The target is a DUF1653 domain-containing protein from Bacillaceae: MEGRIIVKRGEFYKHFKGNTYQVMGLALDSESKEVMVIYKSFKDEITWVRPYSEFTDVHPEHNVKRFKKVEVTE

The starting binder is a 124-residue nanobody: QVQLQESGGGLVQAGGSLRLSCAASGRTSSINIMGWFRQAPGKEREFVAAILLDEPLSYDADSVKGRFAISRDNAKNTVYLQMNSLKPEDTAVYYCAAALTVGPLPRLSQYDYWGQGTQVTVSS

A model of the two together, with the target as the first chain:
């Protein structure tokens, strides 16, 4: 059975379009108090933010996990 | 199936302290958030505090900030609410809640499981 997805600081994720990101941490949206994932692109080093629920969802149009956890050797 | 059991409520004088506990049992590995709400007679249930179980991110309602602190015992599937500097307006039934998904921490509809509640009464 697929368990819940747990997003932690330092983990690496691959977006379904192929780019890899590192989770930099979690934060709260100051208005809604929604939990946000802060993640950094290795391609261009831009830091992004997205709701935790969306980061861990199945993409509604493509029917695949939006992000998949990957292992990165040092 | 998740069951939540609150404990630690009671009667206390204003300015006093209590520590509430909420023990989770059942399929506890599926829980992402645990928190506390409270309900005084004639009022709607209101958010008190919540914490993510796998990362140290928590949030306290403004009405209790600096006086209450939520914490987690990683080994016991238990969260605590340390309540200090208690006031008569803190009198309420305190409910433990658990959420299987991660969403807005104070949102009542975010929480999937609820305990039966524990009474806290703060006398003048």
């Amino acid at each position: 059975m697929e368990g819940r997805i747990i997003v932690k600081r330092g983990e690496f994720y691959k977006h379904f379009k192929g780019n890899t990101y590192q989770v930099m941490g979690l934060a709260l949206d100051s208005e809604s108090k929604e939990v946000m994932v802060i993640y950094k692109s290795f391609k261009d080093e831009i830091t992004w933010v997205r709701p935790y629920s969306e980061f861990t969802d199945v993409h509604p149009e493509h029917n695949v996990k939006r992000f998949k956890k990957v292992e990165v050797t040092e | 199936q998740v069951q939540l059991q609150e404990s630690g409520g009671g009667l206390v004088q204003a300015g006093g302290s209590l520590r509430l506990s909420c023990a989770a049992s059942g399929r506890t590995s599926s829980i992402n958030i645990m928190g506390w709400f409270r309900q005084a007679p004639g009022k709607e249930r209101e958010f008190v505090a919540a914490i993510l179980l796998d990362e140290p991110l928590s949030y306290d309602a403004d009405s209790v900030k600096g006086r209450f602190a939520i914490s987690r015992d990683n080994a016991k599937n238990t969260v605590y609410l340390q309540m200090n500097s208690l006031k008569p307006e803190d009198t309420a039934v305190y409910y433990c809640a658990a959420a299987l998904t991660v969403g807005p921490l104070p949102r009542l509809s975010q929480y999937d499981y609820w305990g039966q509640g524990t009474q806290v009464t703060v006398s003048s």

Residues are numbered sequentially along each chain, without an antibody scheme. The site centres on the target's strand residues Leu26 to Leu28 and Lys33 to Val35, together with Arg4 and Ile6 in an N-terminal loop and Tyr52 in a helix. The nanobody's CDR1 meets Arg4, CDR2 spans the loop and strands, and CDR3 runs along Lys33 to Val35. All structures here are models, and every effect on binding is computed from them rather than measured.

## Variant 1: positions 58 and 105

We change serine 58 to tyrosine in CDR2 and leucine 105 to tryptophan in CDR3. Ser58 only grazes target Leu28, while Leu105 rests on Leu28 and Val35 and makes a backbone hydrogen bond with Lys33. The pair is expected to hurt badly. No reliable pose emerges; either ring could be too bulky.

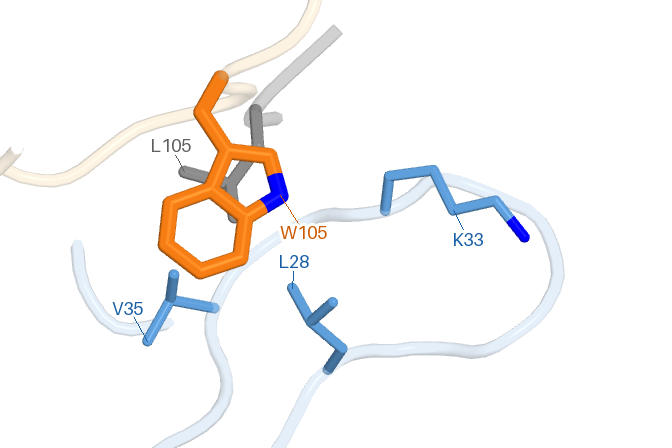
Leucine 105 to tryptophan near target Leu28, Lys33 and Val35, with the old side chain gray, the new one orange and the target blue. Each close-up shows one of several predicted models, with close polar atoms joined by dashes; some don't hold up in repeat predictions, and the text doesn't count them.

## Variant 2: position 32

In CDR1, asparagine 32 to arginine replaces a residue that touches and hydrogen-bonds to target Arg4. The prediction is essentially unchanged, and we keep asparagine. The arginine gains a hydrogen bond to target Tyr52, but repulsion from Arg4 may cancel the benefit.

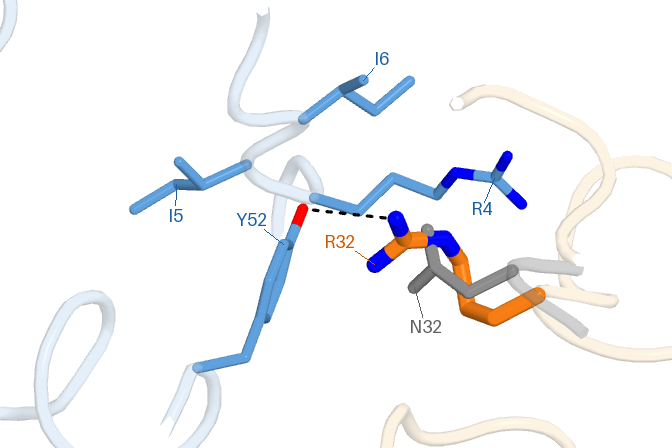
Asparagine 32 to arginine beside target Arg4, Ile5, Ile6 and Tyr52.

## Variant 3: position 104

Proline 104, which lies against target Glu34, goes to lysine. This comes out ahead in the prediction and becomes the working design. Lysine touches target Ser32 as well as Glu34, and binder Gly103 gains a backbone hydrogen bond with Val35. Removing the proline ring probably lets CDR3 settle against the strand, and a positive charge should suit Glu34, though no salt bridge appears.

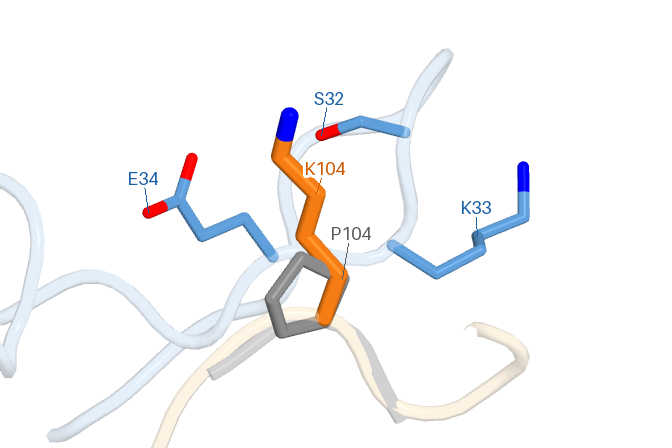
Proline 104 to lysine alongside target Ser32, Lys33 and Glu34.

## Variant 4: positions 100 and 104

Next come leucine 100 to phenylalanine and lysine 104 to tyrosine. Leu100 has no persistent target contact, whereas Lys104 meets Ser32 and Glu34. The variant falls behind in the prediction. Tyrosine keeps those neighbours and adds a hydrogen bond to Glu34, and Phe100 makes no lasting contact, so the contacts do not explain the loss.

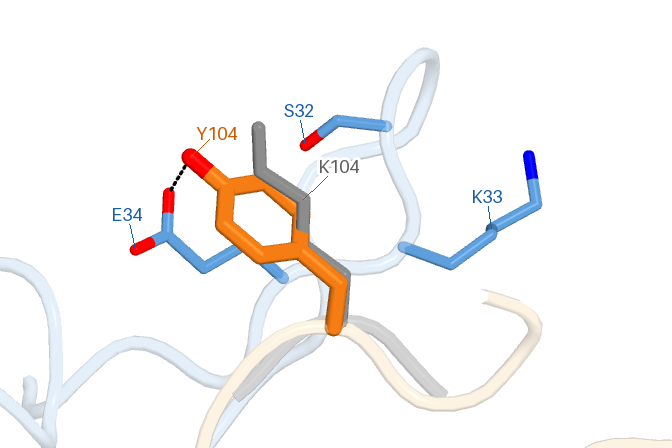
Lysine 104 to tyrosine alongside target Ser32, Lys33 and Glu34.

## Variant 5: position 103

Glycine 103 to glutamate adds a side chain where the binder's backbone bonds to target Val35. It is expected to hurt. The bond survives, but binder Leu52 loses touch with Val35, suggesting that making room for the side chain disturbs nearby packing.

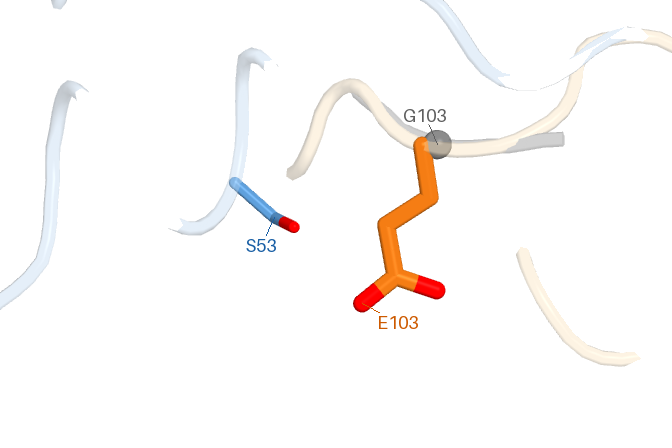
Glycine 103 to glutamate near target Ser53.

## Variant 6: positions 55 and 105

Here we combine glutamate 55 to methionine with leucine 105 to aspartate. Glu55 lies against target Lys8 and Leu26, and Leu105 covers Leu28 and Val35. The result comes out far behind in the prediction, without a dependable pose. Burying a carboxylate against hydrophobic residues is a plausible cause, although methionine may contribute.

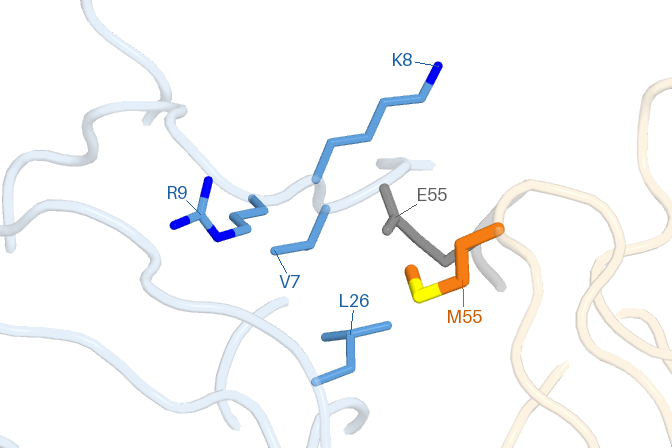
Glutamate 55 to methionine, laid onto the earlier design's pose, near target Lys8 and Leu26.

## Variant 7: position 103

Glycine 103, backbone partner of target Val35, now goes to valine. This is expected to hurt severely. The Val35 bond remains and binder Lys104 picks up Lys33, but Leu105 loses its backbone bond to Lys33. A branched side chain probably distorts the loop's fit along the strand.

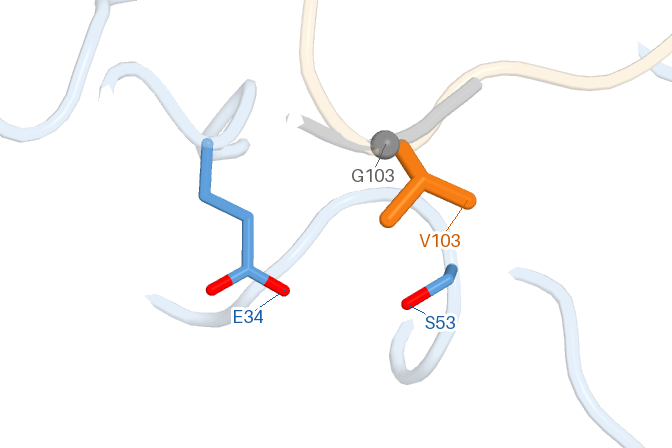
Glycine 103 to valine near target Glu34 and Ser53.

## Variant 8: positions 29, 52 and 57

The substitutions are serine 29 to methionine, leucine 52 to glycine and leucine 57 to glutamine. Ser29 makes a backbone-mediated hydrogen bond with target Arg4; both leucines touch Val35, and Leu57 also meets Leu28. The prediction puts this variant far behind. It has no convincing pose, perhaps because the strands lose much of their hydrophobic cover, but no single change can be blamed.

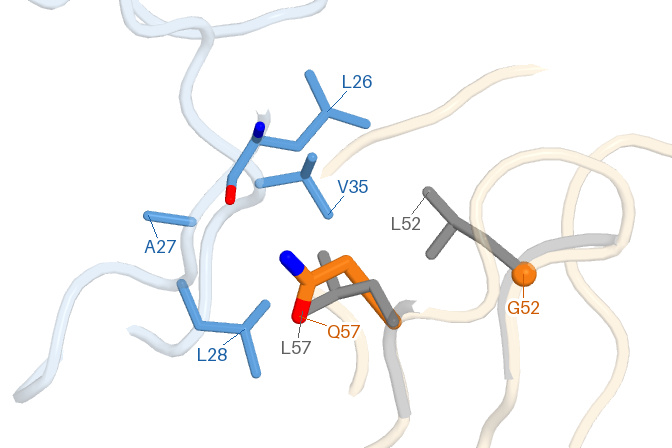
Leucine 57 to glutamine and leucine 52 to glycine, with target Leu26, Ala27, Leu28 and Val35.

## Variant 9: positions 54 and 106

We take aspartate 54 to glutamate and proline 106 to aspartate. In the working design they touch target Ile6 and Lys33, respectively. The variant comes out level in the prediction and is set aside. Both contacts persist, and Glu54 forms salt bridges with Arg4 and Lys8, while binder Lys104 leaves target Ser32. Ion pairs may barely repay the cost of displacing water here.

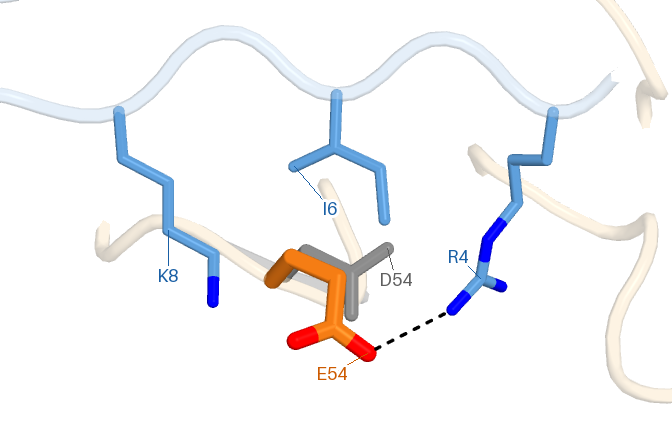
Aspartate 54 to glutamate among target Arg4, Ile6 and Lys8.

## Variant 10: positions 32, 54 and 101

This variant brings asparagine 32 to tyrosine, aspartate 54 to phenylalanine and threonine 101 to serine. Asn32 hydrogen-bonds to target Arg4, Asp54 touches Ile6, and Thr101 has no regular partner. Together they are expected to help, and all are carried forward.

Tyr32 lies against target Arg4 and Ile6 and hydrogen-bonds to the backbone of Ile5. Phe54 nestles among target Ile6, Leu26 and Tyr52. Ser101 stays clear of the interface, and binder Leu57 slips off Val35. The rings probably bury hydrophobic surface that the small polar residues covered poorly, though individual contributions cannot be separated.

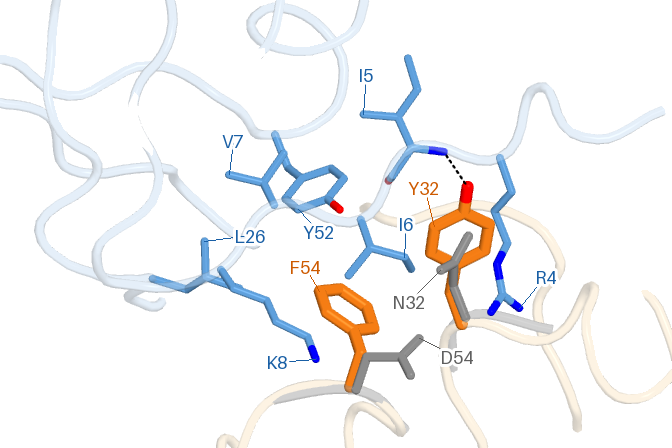
Aspartate 54 to phenylalanine and asparagine 32 to tyrosine, with target Arg4, Ile5, Ile6, Leu26 and Tyr52.

## Variant 11: position 103

Glycine 103 to asparagine puts a polar side chain at the backbone link to target Val35. It comes out behind in the prediction. The link holds and binder Leu57 gains Ala27, so lost contacts are not the explanation. As with glutamate and valine, the loop may need glycine's small size or conformational freedom.

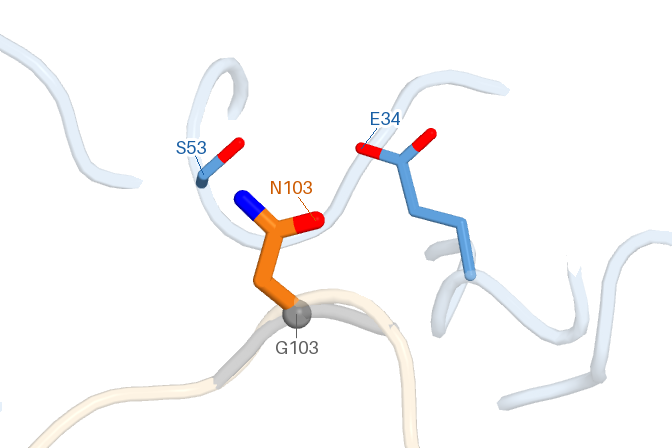
Glycine 103 to asparagine near target Glu34 and Ser53.

## Variant 12: positions 57, 59 and 105

We change leucine 57 to alanine, tyrosine 59 to phenylalanine and leucine 105 to tyrosine. All touch target Leu28; Tyr59 also meets Lys33, and Leu105 meets Lys33 and Val35. The combination is expected to hurt greatly. The model finds no trustworthy pose, possibly because shrinking one leucine and enlarging the other spoils the fit around Leu28.

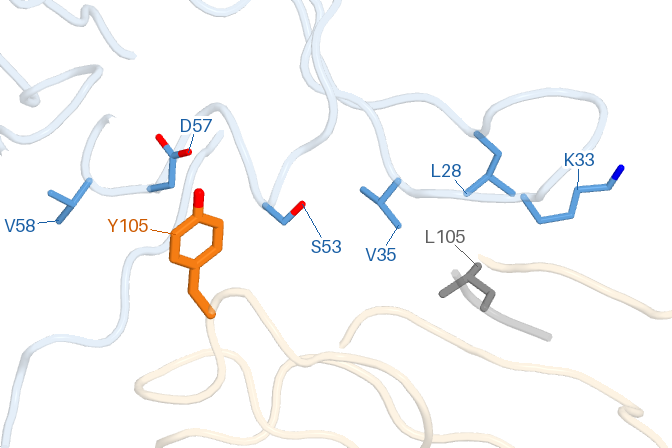
Leucine 105 to tyrosine, laid onto the earlier design's pose, with target Leu28, Lys33 and Val35.

## Variant 13: positions 54, 103 and 105

Phenylalanine 54 to tyrosine accompanies glycine 103 to alanine and leucine 105 to proline. Phe54 sits among target Ile6, Leu26 and Tyr52, while the other two bond to the backbone of Val35 and Lys33. This lands far behind in the prediction, with its placement uncertain. Proline has no amide hydrogen to donate and restricts the backbone, which could upset the strand pairing; the other changes may add to that.

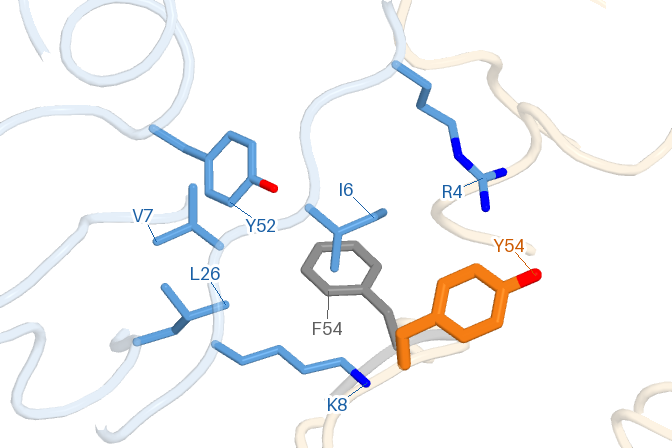
Phenylalanine 54 to tyrosine, laid onto the earlier design's pose, with target Ile6, Leu26 and Tyr52.

## Variant 14: positions 31 and 106

Isoleucine 31 goes to valine and proline 106 to alanine. Ile31 hydrogen-bonds through its backbone to target Arg4, and Pro106 touches Lys33. Little change is expected, and the working design stands. Both interactions remain, suggesting that neither depends much on the original side chain.

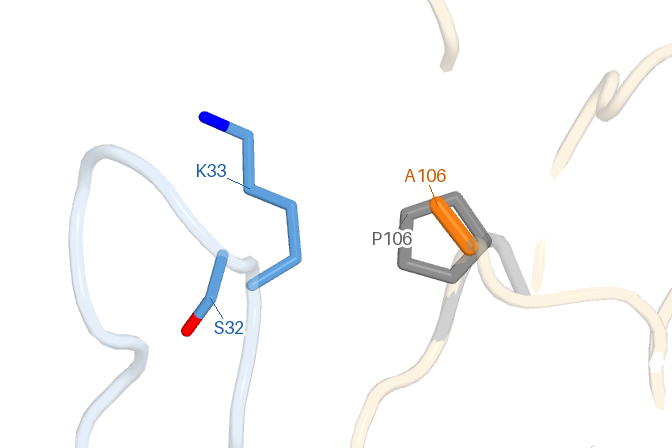
Proline 106 to alanine beside target Ser32 and Lys33.

## Variant 15: positions 52, 103 and 105

Now we have leucine 52 to isoleucine, glycine 103 to leucine and leucine 105 to phenylalanine. Each original residue contacts target Val35, with Leu105 also reaching Leu28 and Lys33. A large loss is predicted, and no credible pose is found. All the replacements are hydrophobic, so shape and crowding are the likelier problems.

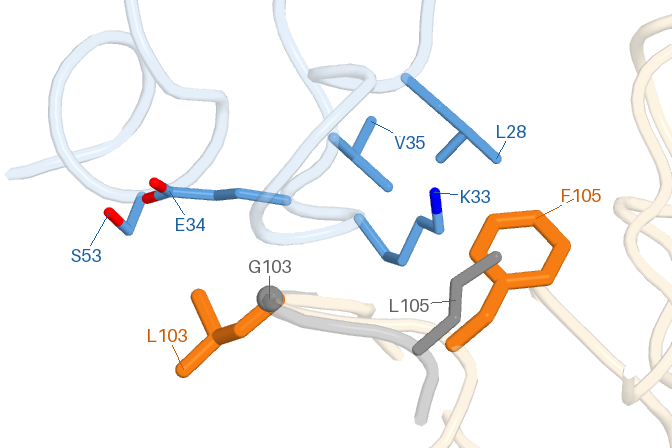
Leucine 105 to phenylalanine and glycine 103 to leucine, with target Leu28, Lys33, Glu34 and Val35.

## Variant 16: positions 29 and 106

Serine 29 to glycine and proline 106 to threonine alter residues that meet target Arg4 and Lys33, respectively. The prediction hardly moves, and neither is adopted. Glycine keeps the backbone-mediated bond and threonine still touches Lys33, so both positions appear tolerant.

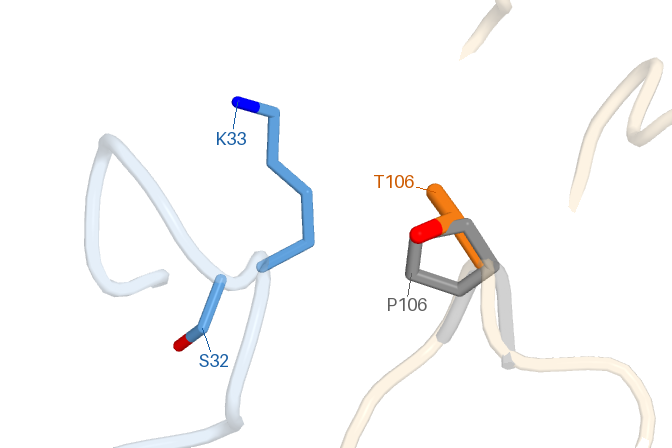
Proline 106 to threonine beside target Ser32 and Lys33.

## Variant 17: positions 31 and 55

We change isoleucine 31 to glutamate and glutamate 55 to aspartate. Ile31 bonds through its backbone to target Arg4, and Glu55 now touches only Leu26. The pair comes out ahead in the prediction and joins the working design. Those contacts persist, and binder Leu57 gains Ala27 and Val35. The shorter aspartate may let CDR2 seat more closely, or Glu31 may complement Arg4's charge, although no salt bridge is seen.

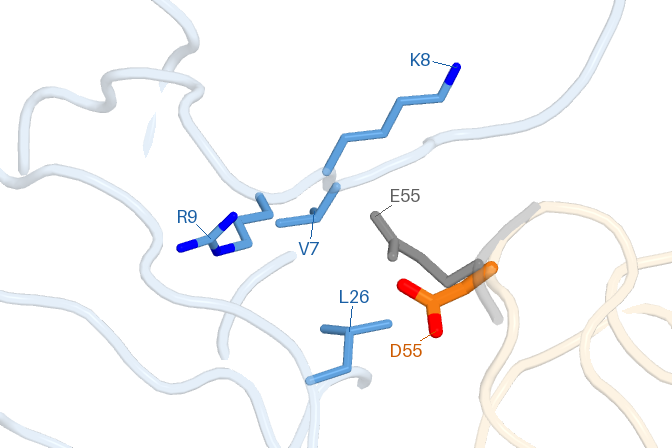
Glutamate 55 to aspartate near target Val7, Lys8, Arg9 and Leu26.

## Variant 18: positions 59 and 103

Tyrosine 59 to glutamate is paired with glycine 103 to serine. Tyr59 lies against target Leu28 and Lys33, and Gly103 bonds to the Val35 backbone. This is expected to hurt heavily. The old contacts remain, Glu59 adds a salt bridge to Lys33 and Ser103 a hydrogen bond to Glu34, but binder Leu57 loses Val35. The polar gains apparently cannot offset losing the ring, the glycine, or both.

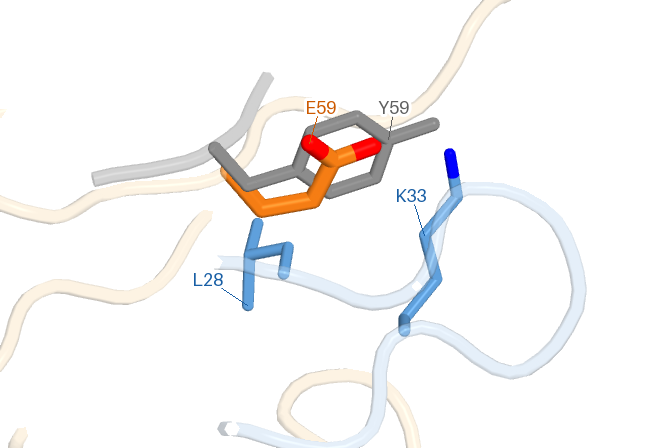
Tyrosine 59 to glutamate against target Leu28 and Lys33.

## What the target wants

The best design overall is variant 17: QVQLQESGGGLVQAGGSLRLSCAASGRTSSEYIMGWFRQAPGKEREFVAAILLFDPLSYDADSVKGRFAISRDNAKNTVYLQMNSLKPEDTAVYYCAAALSVGKLPRLSQYDYWGQGTQVTVSS

It carries Glu31, Tyr32, Phe54, Asp55, Ser101 and Lys104, and comes out far ahead of the start in the prediction, with a confidently modelled interface.

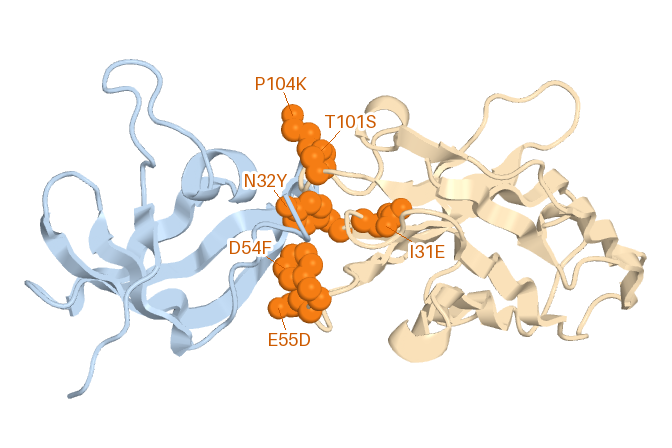
The final complex, with the target pale blue, the binder pale orange and side chains that differ from the start as orange spheres.

The predictions favor well-fitted hydrophobic cover. Binder Leu52, Leu57, Tyr59, Val102 and Leu105 enclose target Leu28 and Val35, while aromatic residues at binder positions 32 and 54 cover the surface around target Arg4, Ile6, Leu26 and Tyr52. In CDR3 they favor backbone pairing with Lys33 and Val35, with glycine at 103, lysine at 104 and leucine at 105. Acidic residues at binder positions 31 and 55 are favored as a pair, while 29 and 106 appear permissive.

The predictions argue against any tested side chain at 103. They also discourage replacing Leu105: every variant that does so loses a reliable pose, though always alongside other substitutions. Finally, avoid giving up hydrophobic packing for salt bridges, since neither variant that adds them improves the modelled binding.